# Editing a nanobody against an arabinose operon regulatory protein

The surface covered by this nanobody was a patch of helices and loops, where aromatic side chains lay among arginines, threonines and a glutamate. It belonged to an arabinose operon regulatory protein from Actinomycetes, of which the sequence here may be a single domain.

Target: MTGLAARAAVSPATLHRRFRAQLGTTPLGWLTERRVTLARRLLERGEERLDVVARTSGLGTTANLRTHFRRSTGLTPGEYRRRFTPVP

Starting nanobody: DVQLVESGGGLVQPGGSLRLSCAASGFTFSIRILGWFRQAPGKEREFIGAIHRLFGSTYYAVSEKGRFTISRDNSKNTLYLQMNSLRPEDTAVYYCAAAPNIGPFVRGEPSIYWGQGTLVTVSS

Folding the sequences together gives this model.
């Protein structure tokens, strides 16, 4: 059981519906977007190892990084690096 | 319907500053990116930068190099482009744009929503 739902005297499903109605995403979706934002910044700073990006951003595996990064941004990590990282 | 209306364009001297505004409305939650492009005469539209509507994180074109700043007001109704140290090469029509995420935006896909544009002229 989620402690948040118990304190607010609502079910987890009701809490997720209210979160979606107000913010346009779920609590997990919000957290995932924040993790993708950190991954973006690691790529912009020049981190080339995607396993490091995945772990440091909290996305875990490179597979999860690729999936969530593309879903959130519409770009692969490689595409993002090429377009947003300063290179000579 | 999505509506984007730019304002604040005009004539400015080299070295000057200008702030563009975009009044944006009619979005569903799926439209998460607002941003700025420009198009100089005879050239393709060029991505300047964008902001995420929910998280406020910004994206800037690498070539921009820090002269331009994107922000929004607290109500998230208005997008701004602050342009400093303007040069004649910055002369262009500036467009506000909206998209679901940054990928289509930076790839220039045709499904982006566009404003009408505002002309900025940088000349002595």
């Amino acid at each position: 059981m989620t402690g948040l739902a118990a304190r607010a005297a609502v079910s987890p499903a009701t809490l997720h519906r209210r979160f979606r109605a107000q913010l346009g995403t779920t609590p997990l979706g919000w957290l995932t977007e924040r993790r993708v934002t950190l991954a973006r910044r690691l790529l912009e700073r020049g981190e080339e190892r995607l396993d490091v990006v995945a772990r440091t951003s909290g996305l875990g595996t490179t597979a999860n990084l690729r999936t969530h990064f593309r879903r959130s941004t519409g770009l692969t990590p490689g595409e993002y690096r090429r377009r947003f990282t300063p290179v000579p | 319907d999505v509506q984007l209306v730019e304002s604040g364009g005009g004539l400015v001297q080299p070295g000057g500053s200008l702030r563009l505004s975009c009044a944006a409305s009619g979005f569903t939650f799926s439209i998460r990116i607002l941003g700025w492009f420009r198009q100089a005469p005879g050239k393709e539209r060029e991505f300047i930068g964008a902001i995420h509507r929910l998280f406020g994180s910004t994206y800037y074109a690498v070539s921009e190099k820090g002269r331009f700043t994107i922000s929004r007001d607290n109500s998230k109704n208005t997008l701004y482009l602050q342009m400093n140290s303007l040069r004649p090469e910055d002369t262009a029509v500036y467009y506000c744009a909206a998209a679901p995420n940054i990928g289509p935006f930076v790839r220039g896909e045709p499904s982006i929503y566009w404003g009408q544009g505002t002309l900025v002229t940088v000349s002595s």

Residues are numbered sequentially along each chain, not by an antibody scheme. At the start, the binder's CDR2 lay across target W30, E33, R40, Y80 and F84, while CDR3 followed target T73 to L75 and reached R83 and F84. Each round edited the best design so far, called the parent. All structures and outcomes were predicted by a model, and none was tested experimentally.

## Round 1: L54F and F55K

In CDR2, L54F replaced a leucine that grazed target L23 and W30, and F55K replaced a ring resting against target W30 and E33. Predicted affinity fell sharply, and no reliable pose emerged. Trading a nonpolar contact with tryptophan for a charge may have been costly, but the edits were not separated.

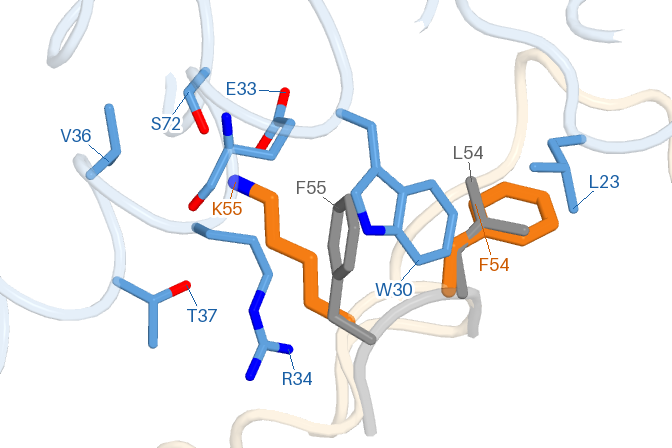
L54F and F55K laid onto the parent's pose, with old side chains gray, new ones orange and target residues, including L23, W30 and E33, blue. These views use one predicted model apiece and draw its polar contacts as dashes; the discussion ignores those that don't recur across predictions.

## Round 2: P104A

P104A changed a CDR3 proline that had no lasting contact with the target. The variant came out ahead in the prediction and became the parent. Alanine made no lasting contact either, but binder I102 now met target F84, while backbone hydrogen bonds from binder I102 to target T73 and binder V106 to target R83 disappeared. Removing the proline's constraint probably let the loop resettle.

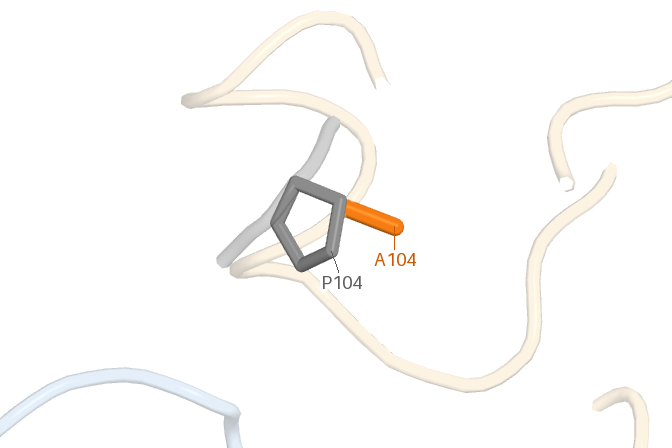
P104A, with no target residue near enough to draw.

## Round 3: I102T

Binder I102, lying against target T73 and F84, was edited next with I102T. This was predicted to be strongly deleterious, and the binder could not be placed with confidence. Threonine keeps the branching but is shorter and polar, probably a poor partner for the phenylalanine ring.

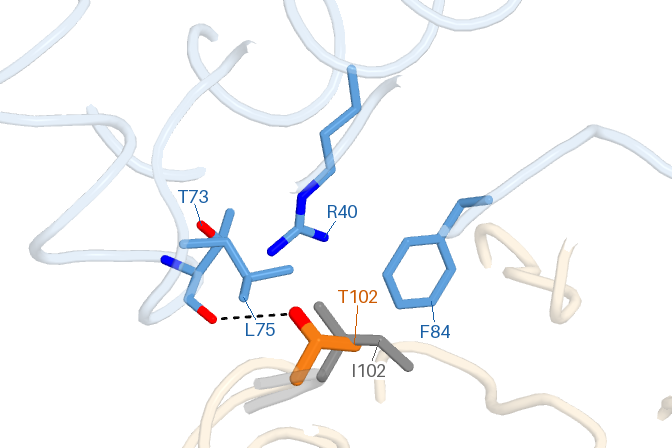
I102T beside target T73, L75 and F84.

## Round 4: T58W

T58W enlarged a CDR2 residue whose backbone hydrogen-bonded to target R40. Predicted affinity decreased. That bond survived, and new ones joined binder H52 to target E33 and the backbones of binder I102 and target T73, so the contacts did not explain the decline.

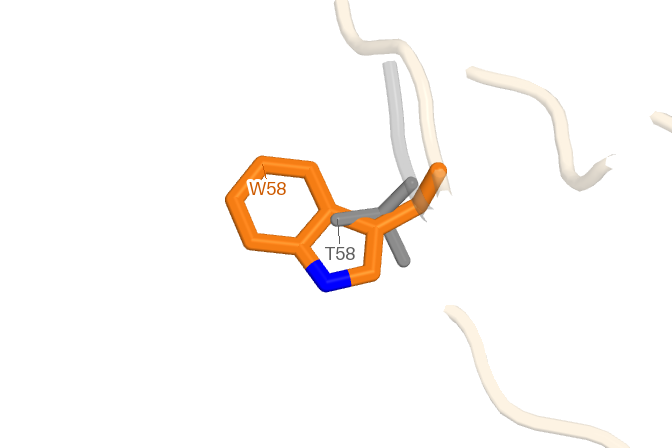
T58W, with no target residue within drawing range.

## Round 5: S57W

Binder S57 hydrogen-bonded to target R40, and S57W replaced its hydroxyl with an indole. The result was a much poorer predicted binder, without a trustworthy pose. Tryptophan likely both gave up the bond and crowded the target helix.

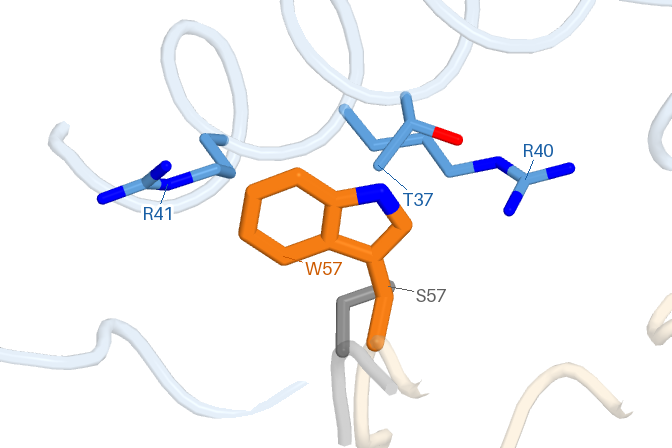
S57W beside target T37, R40 and R41.

## Round 6: R32N and Y59G

R32N replaced a CDR1 arginine salt-bridged to target E33, and Y59G replaced a CDR2 tyrosine nestled against target R40, Y80 and F84. Together they came out far behind in the prediction, leaving the binding mode uncertain. Losing the charge pair, the aromatic packing or both could have been responsible.

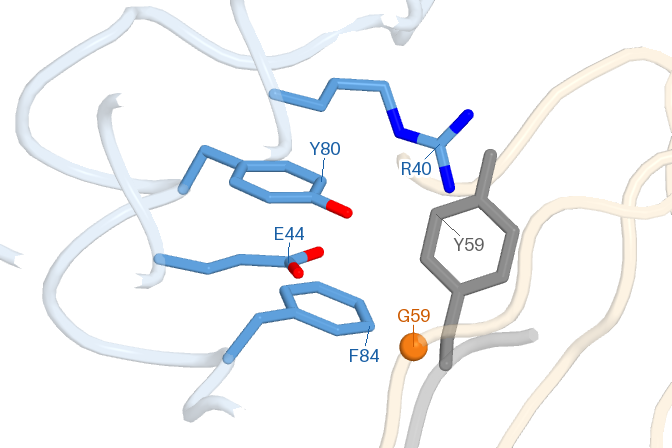
Y59G with target R40, Y80 and F84.

## Round 7: R107S

R107S shortened a CDR3 arginine that hydrogen-bonded to the backbone of target G74. Predicted affinity fell. Serine held no persistent contact, presumably because it could not span the distance to that loop.

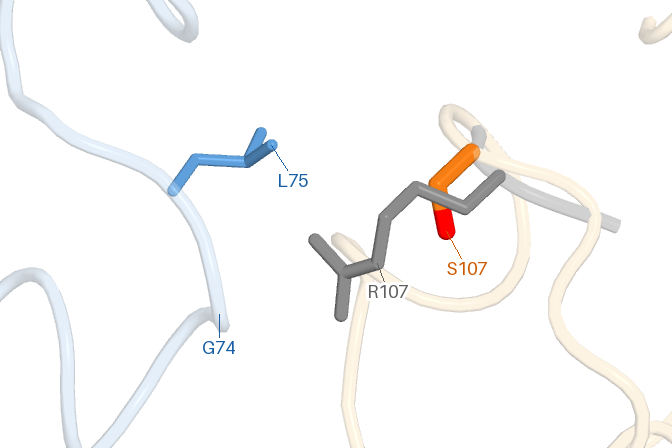
R107S near target G74 and L75.

## Round 8: Y59R and N101D

Y59R changed the binder tyrosine against target R40, Y80 and F84, while N101D changed a CDR3 asparagine touching target T73. The pair was predicted to be highly deleterious and gave no convincing complex. An arginine facing target R40 might be repelled, though the new aspartate could also have contributed.

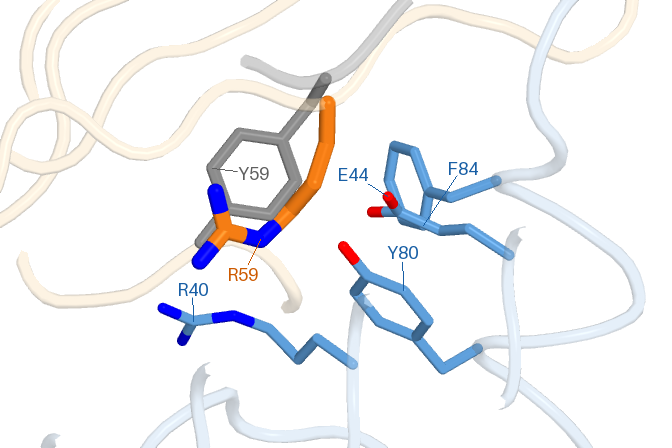
Y59R among target R40, E44, Y80 and F84.

## Round 9: G103N

G103N added a side chain to the CDR3 glycine that hydrogen-bonded, backbone to backbone, with target T73. Predicted affinity decreased steeply, and the pose became unreliable. Such a close approach of main chains may leave no room for a side chain, or may need backbone angles that favor glycine.

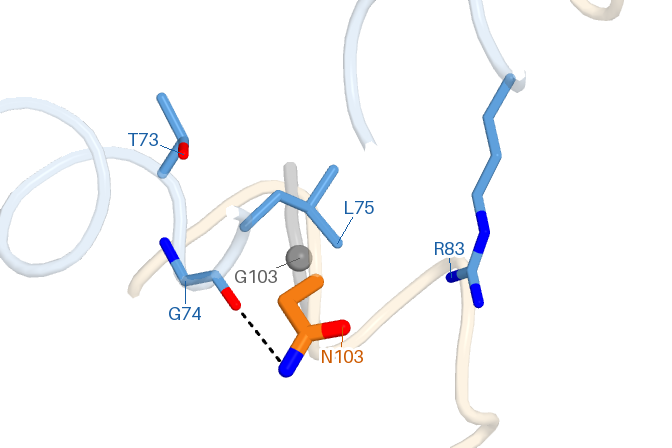
G103N beside target T73, G74, L75 and R83.

## Round 10: S57Q

S57Q put a longer polar side chain in place of the binder serine bonded to target R40. The variant was a poorer predicted binder. Glutamine leaned on target T37 and lacked the R40 bond. Taken with S57W, this suggested that the position needed a short side chain as well as polarity.

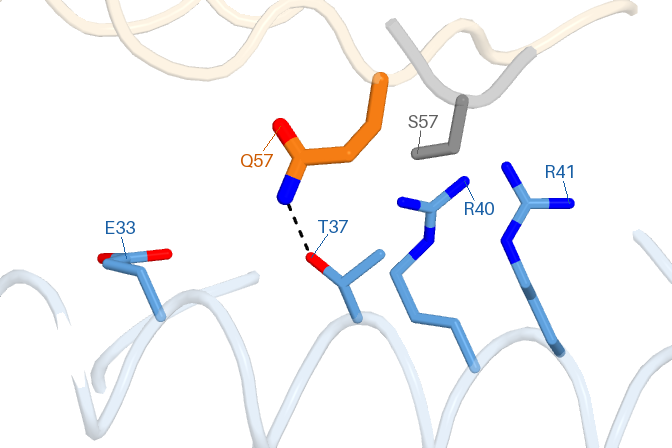
S57Q with target E33, T37, R40 and R41.

## Round 11: T28I and G108L

T28I in CDR1 and G108L in CDR3 changed residues that did not consistently touch the target. Predicted affinity rose, and both edits were carried forward. Neither new side chain made a stable contact, and binder F29 lost its contact with target G24. The interface offered no explanation, and neither edit could be credited alone.

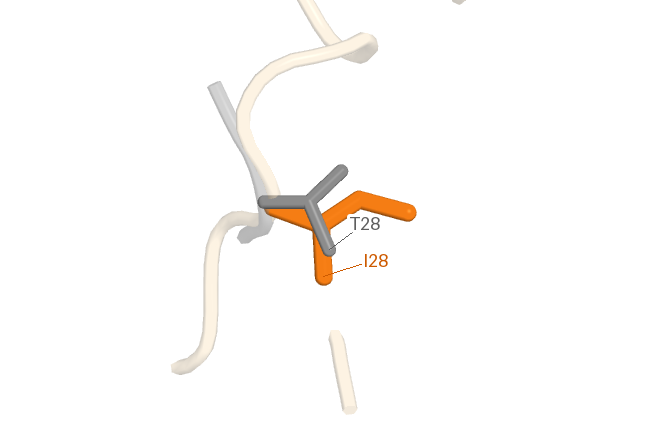
T28I, with the old binder laid onto the new pose and no target residue close enough to show.

## Round 12: F55I

In the new parent, binder F55 lay against target T25, W30 and E33, and F55I swapped its ring for a branched aliphatic group. The edit was predicted to be beneficial and was kept. Isoleucine touched target W30, E33 and R34. Hydrogen bonds formed from binder H52 to target E33 and binder S57 to target T37, although binder V106 left target L75. A smaller, still nonpolar residue probably let CDR2 sit closer to the helix.

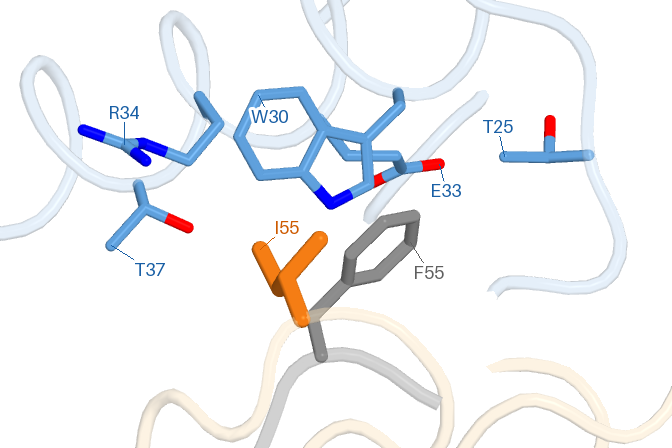
F55I among target T25, W30, E33, R34 and T37.

## Round 13: H52Y

H52Y replaced the CDR2 histidine that now touched and hydrogen-bonded to target E33. There was a large fall in predicted affinity. Tyrosine bonded instead to the backbone of target S72, and binder L54 settled against target L23 and E33. The longer side chain apparently could not keep histidine's pairing with the glutamate, and the new contacts did not compensate.

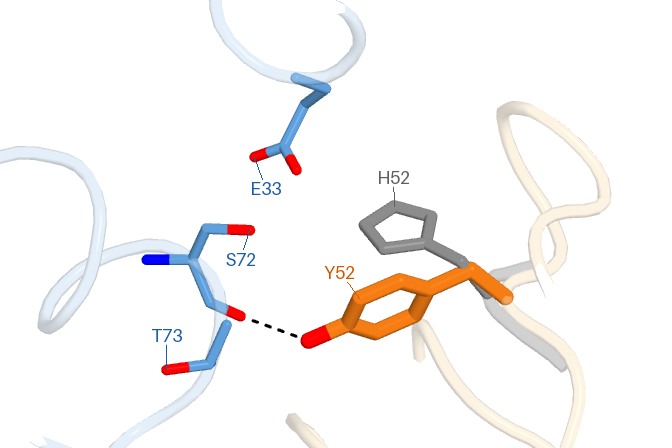
H52Y with target E33, S72 and T73.

## Round 14: T58Q

T58Q revisited binder T58, whose backbone by now bonded to target R40 and R41. The edit was predicted to be neutral, and the parent stayed. The bonds persisted, as main-chain interactions often do, though the earlier tryptophan result suggested limits to this tolerance.

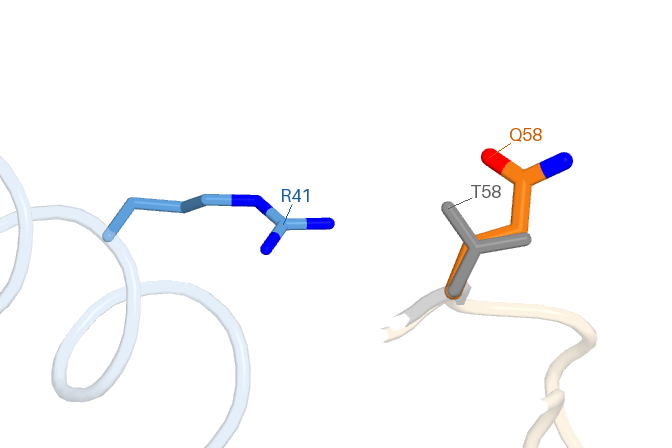
T58Q near target R41.

## Round 15: L54V

L54V trimmed a CDR2 leucine resting on target T25. Predicted affinity was essentially unchanged, so leucine was retained. Valine only brushed target L23, G24, T25 and W30, which suggested that leucine's contact contributed little.

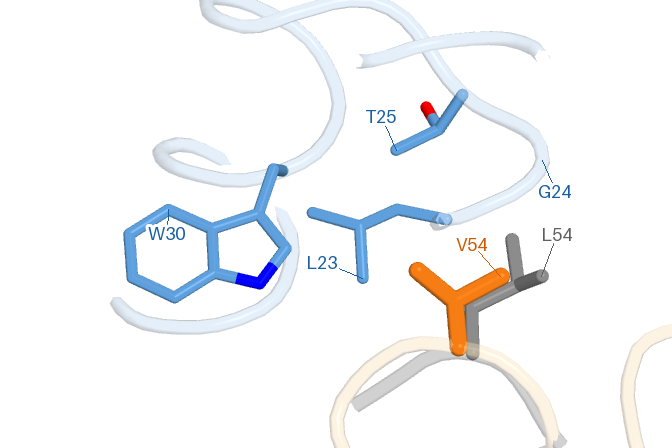
L54V beside target L23, G24, T25 and W30.

## Round 16: G103M

G103M placed a flexible, nonpolar side chain on the binder glycine bonded to the backbone of target T73. It came out far behind the parent in the prediction, with no dependable pose. Since asparagine had fared similarly, the likely problem was the loss of glycine itself, whatever the polarity of its replacement.

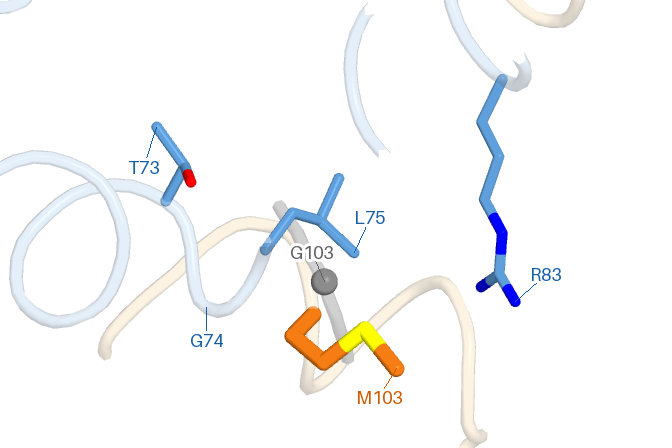
G103M with target T73, G74, L75 and R83.

## The resulting design

The best design came from round 12 and carried T28I, F55I, P104A and G108L. It was a far better predicted binder than the start, with a confidently modelled interface.

Final nanobody: DVQLVESGGGLVQPGGSLRLSCAASGFIFSIRILGWFRQAPGKEREFIGAIHRLIGSTYYAVSEKGRFTISRDNSKNTLYLQMNSLRPEDTAVYYCAAAPNIGAFVRLEPSIYWGQGTLVTVSS

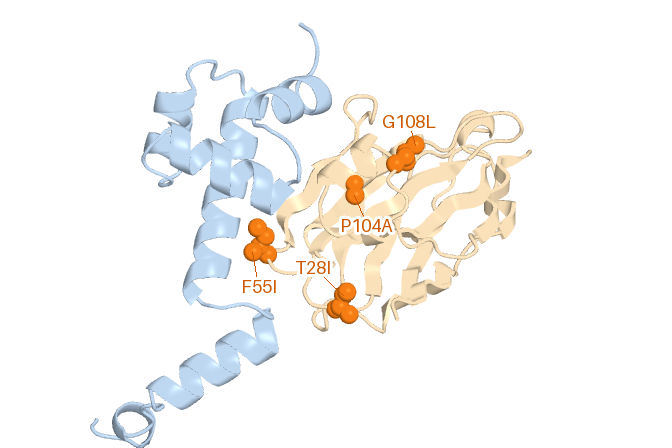
The final complex, with the target pale blue, the binder pale orange and side chains that differ from the start as orange spheres.

## What this target wants from a binder

Along the target helix from W30 to R41, the predictions favored compact CDR2 side chains: histidine at binder position 52 to bond with target E33, isoleucine at 55 against target W30, and serine at 57 to bond with target T37 and R40. Binder position 54 tolerated valine, and 58, which bonded through its backbone, tolerated glutamine.

Target F84 gathered a hydrophobic cluster of binder F47, Y59, V62, I102 and V106. A single edit supported keeping a nonpolar side chain at 102, whereas the case for tyrosine at 59 rested on paired edits, and the others went untested. At target T73 and G74, the predictions favored glycine at binder position 103 and the long reach of arginine at 107.

They disfavored any side chain tried at binder position 103, larger residues at 52 and 57, threonine at 102 and tryptophan at 58. Gains also came from positions without lasting target contact, so residues that may shape the loops deserved attention alongside those at the interface.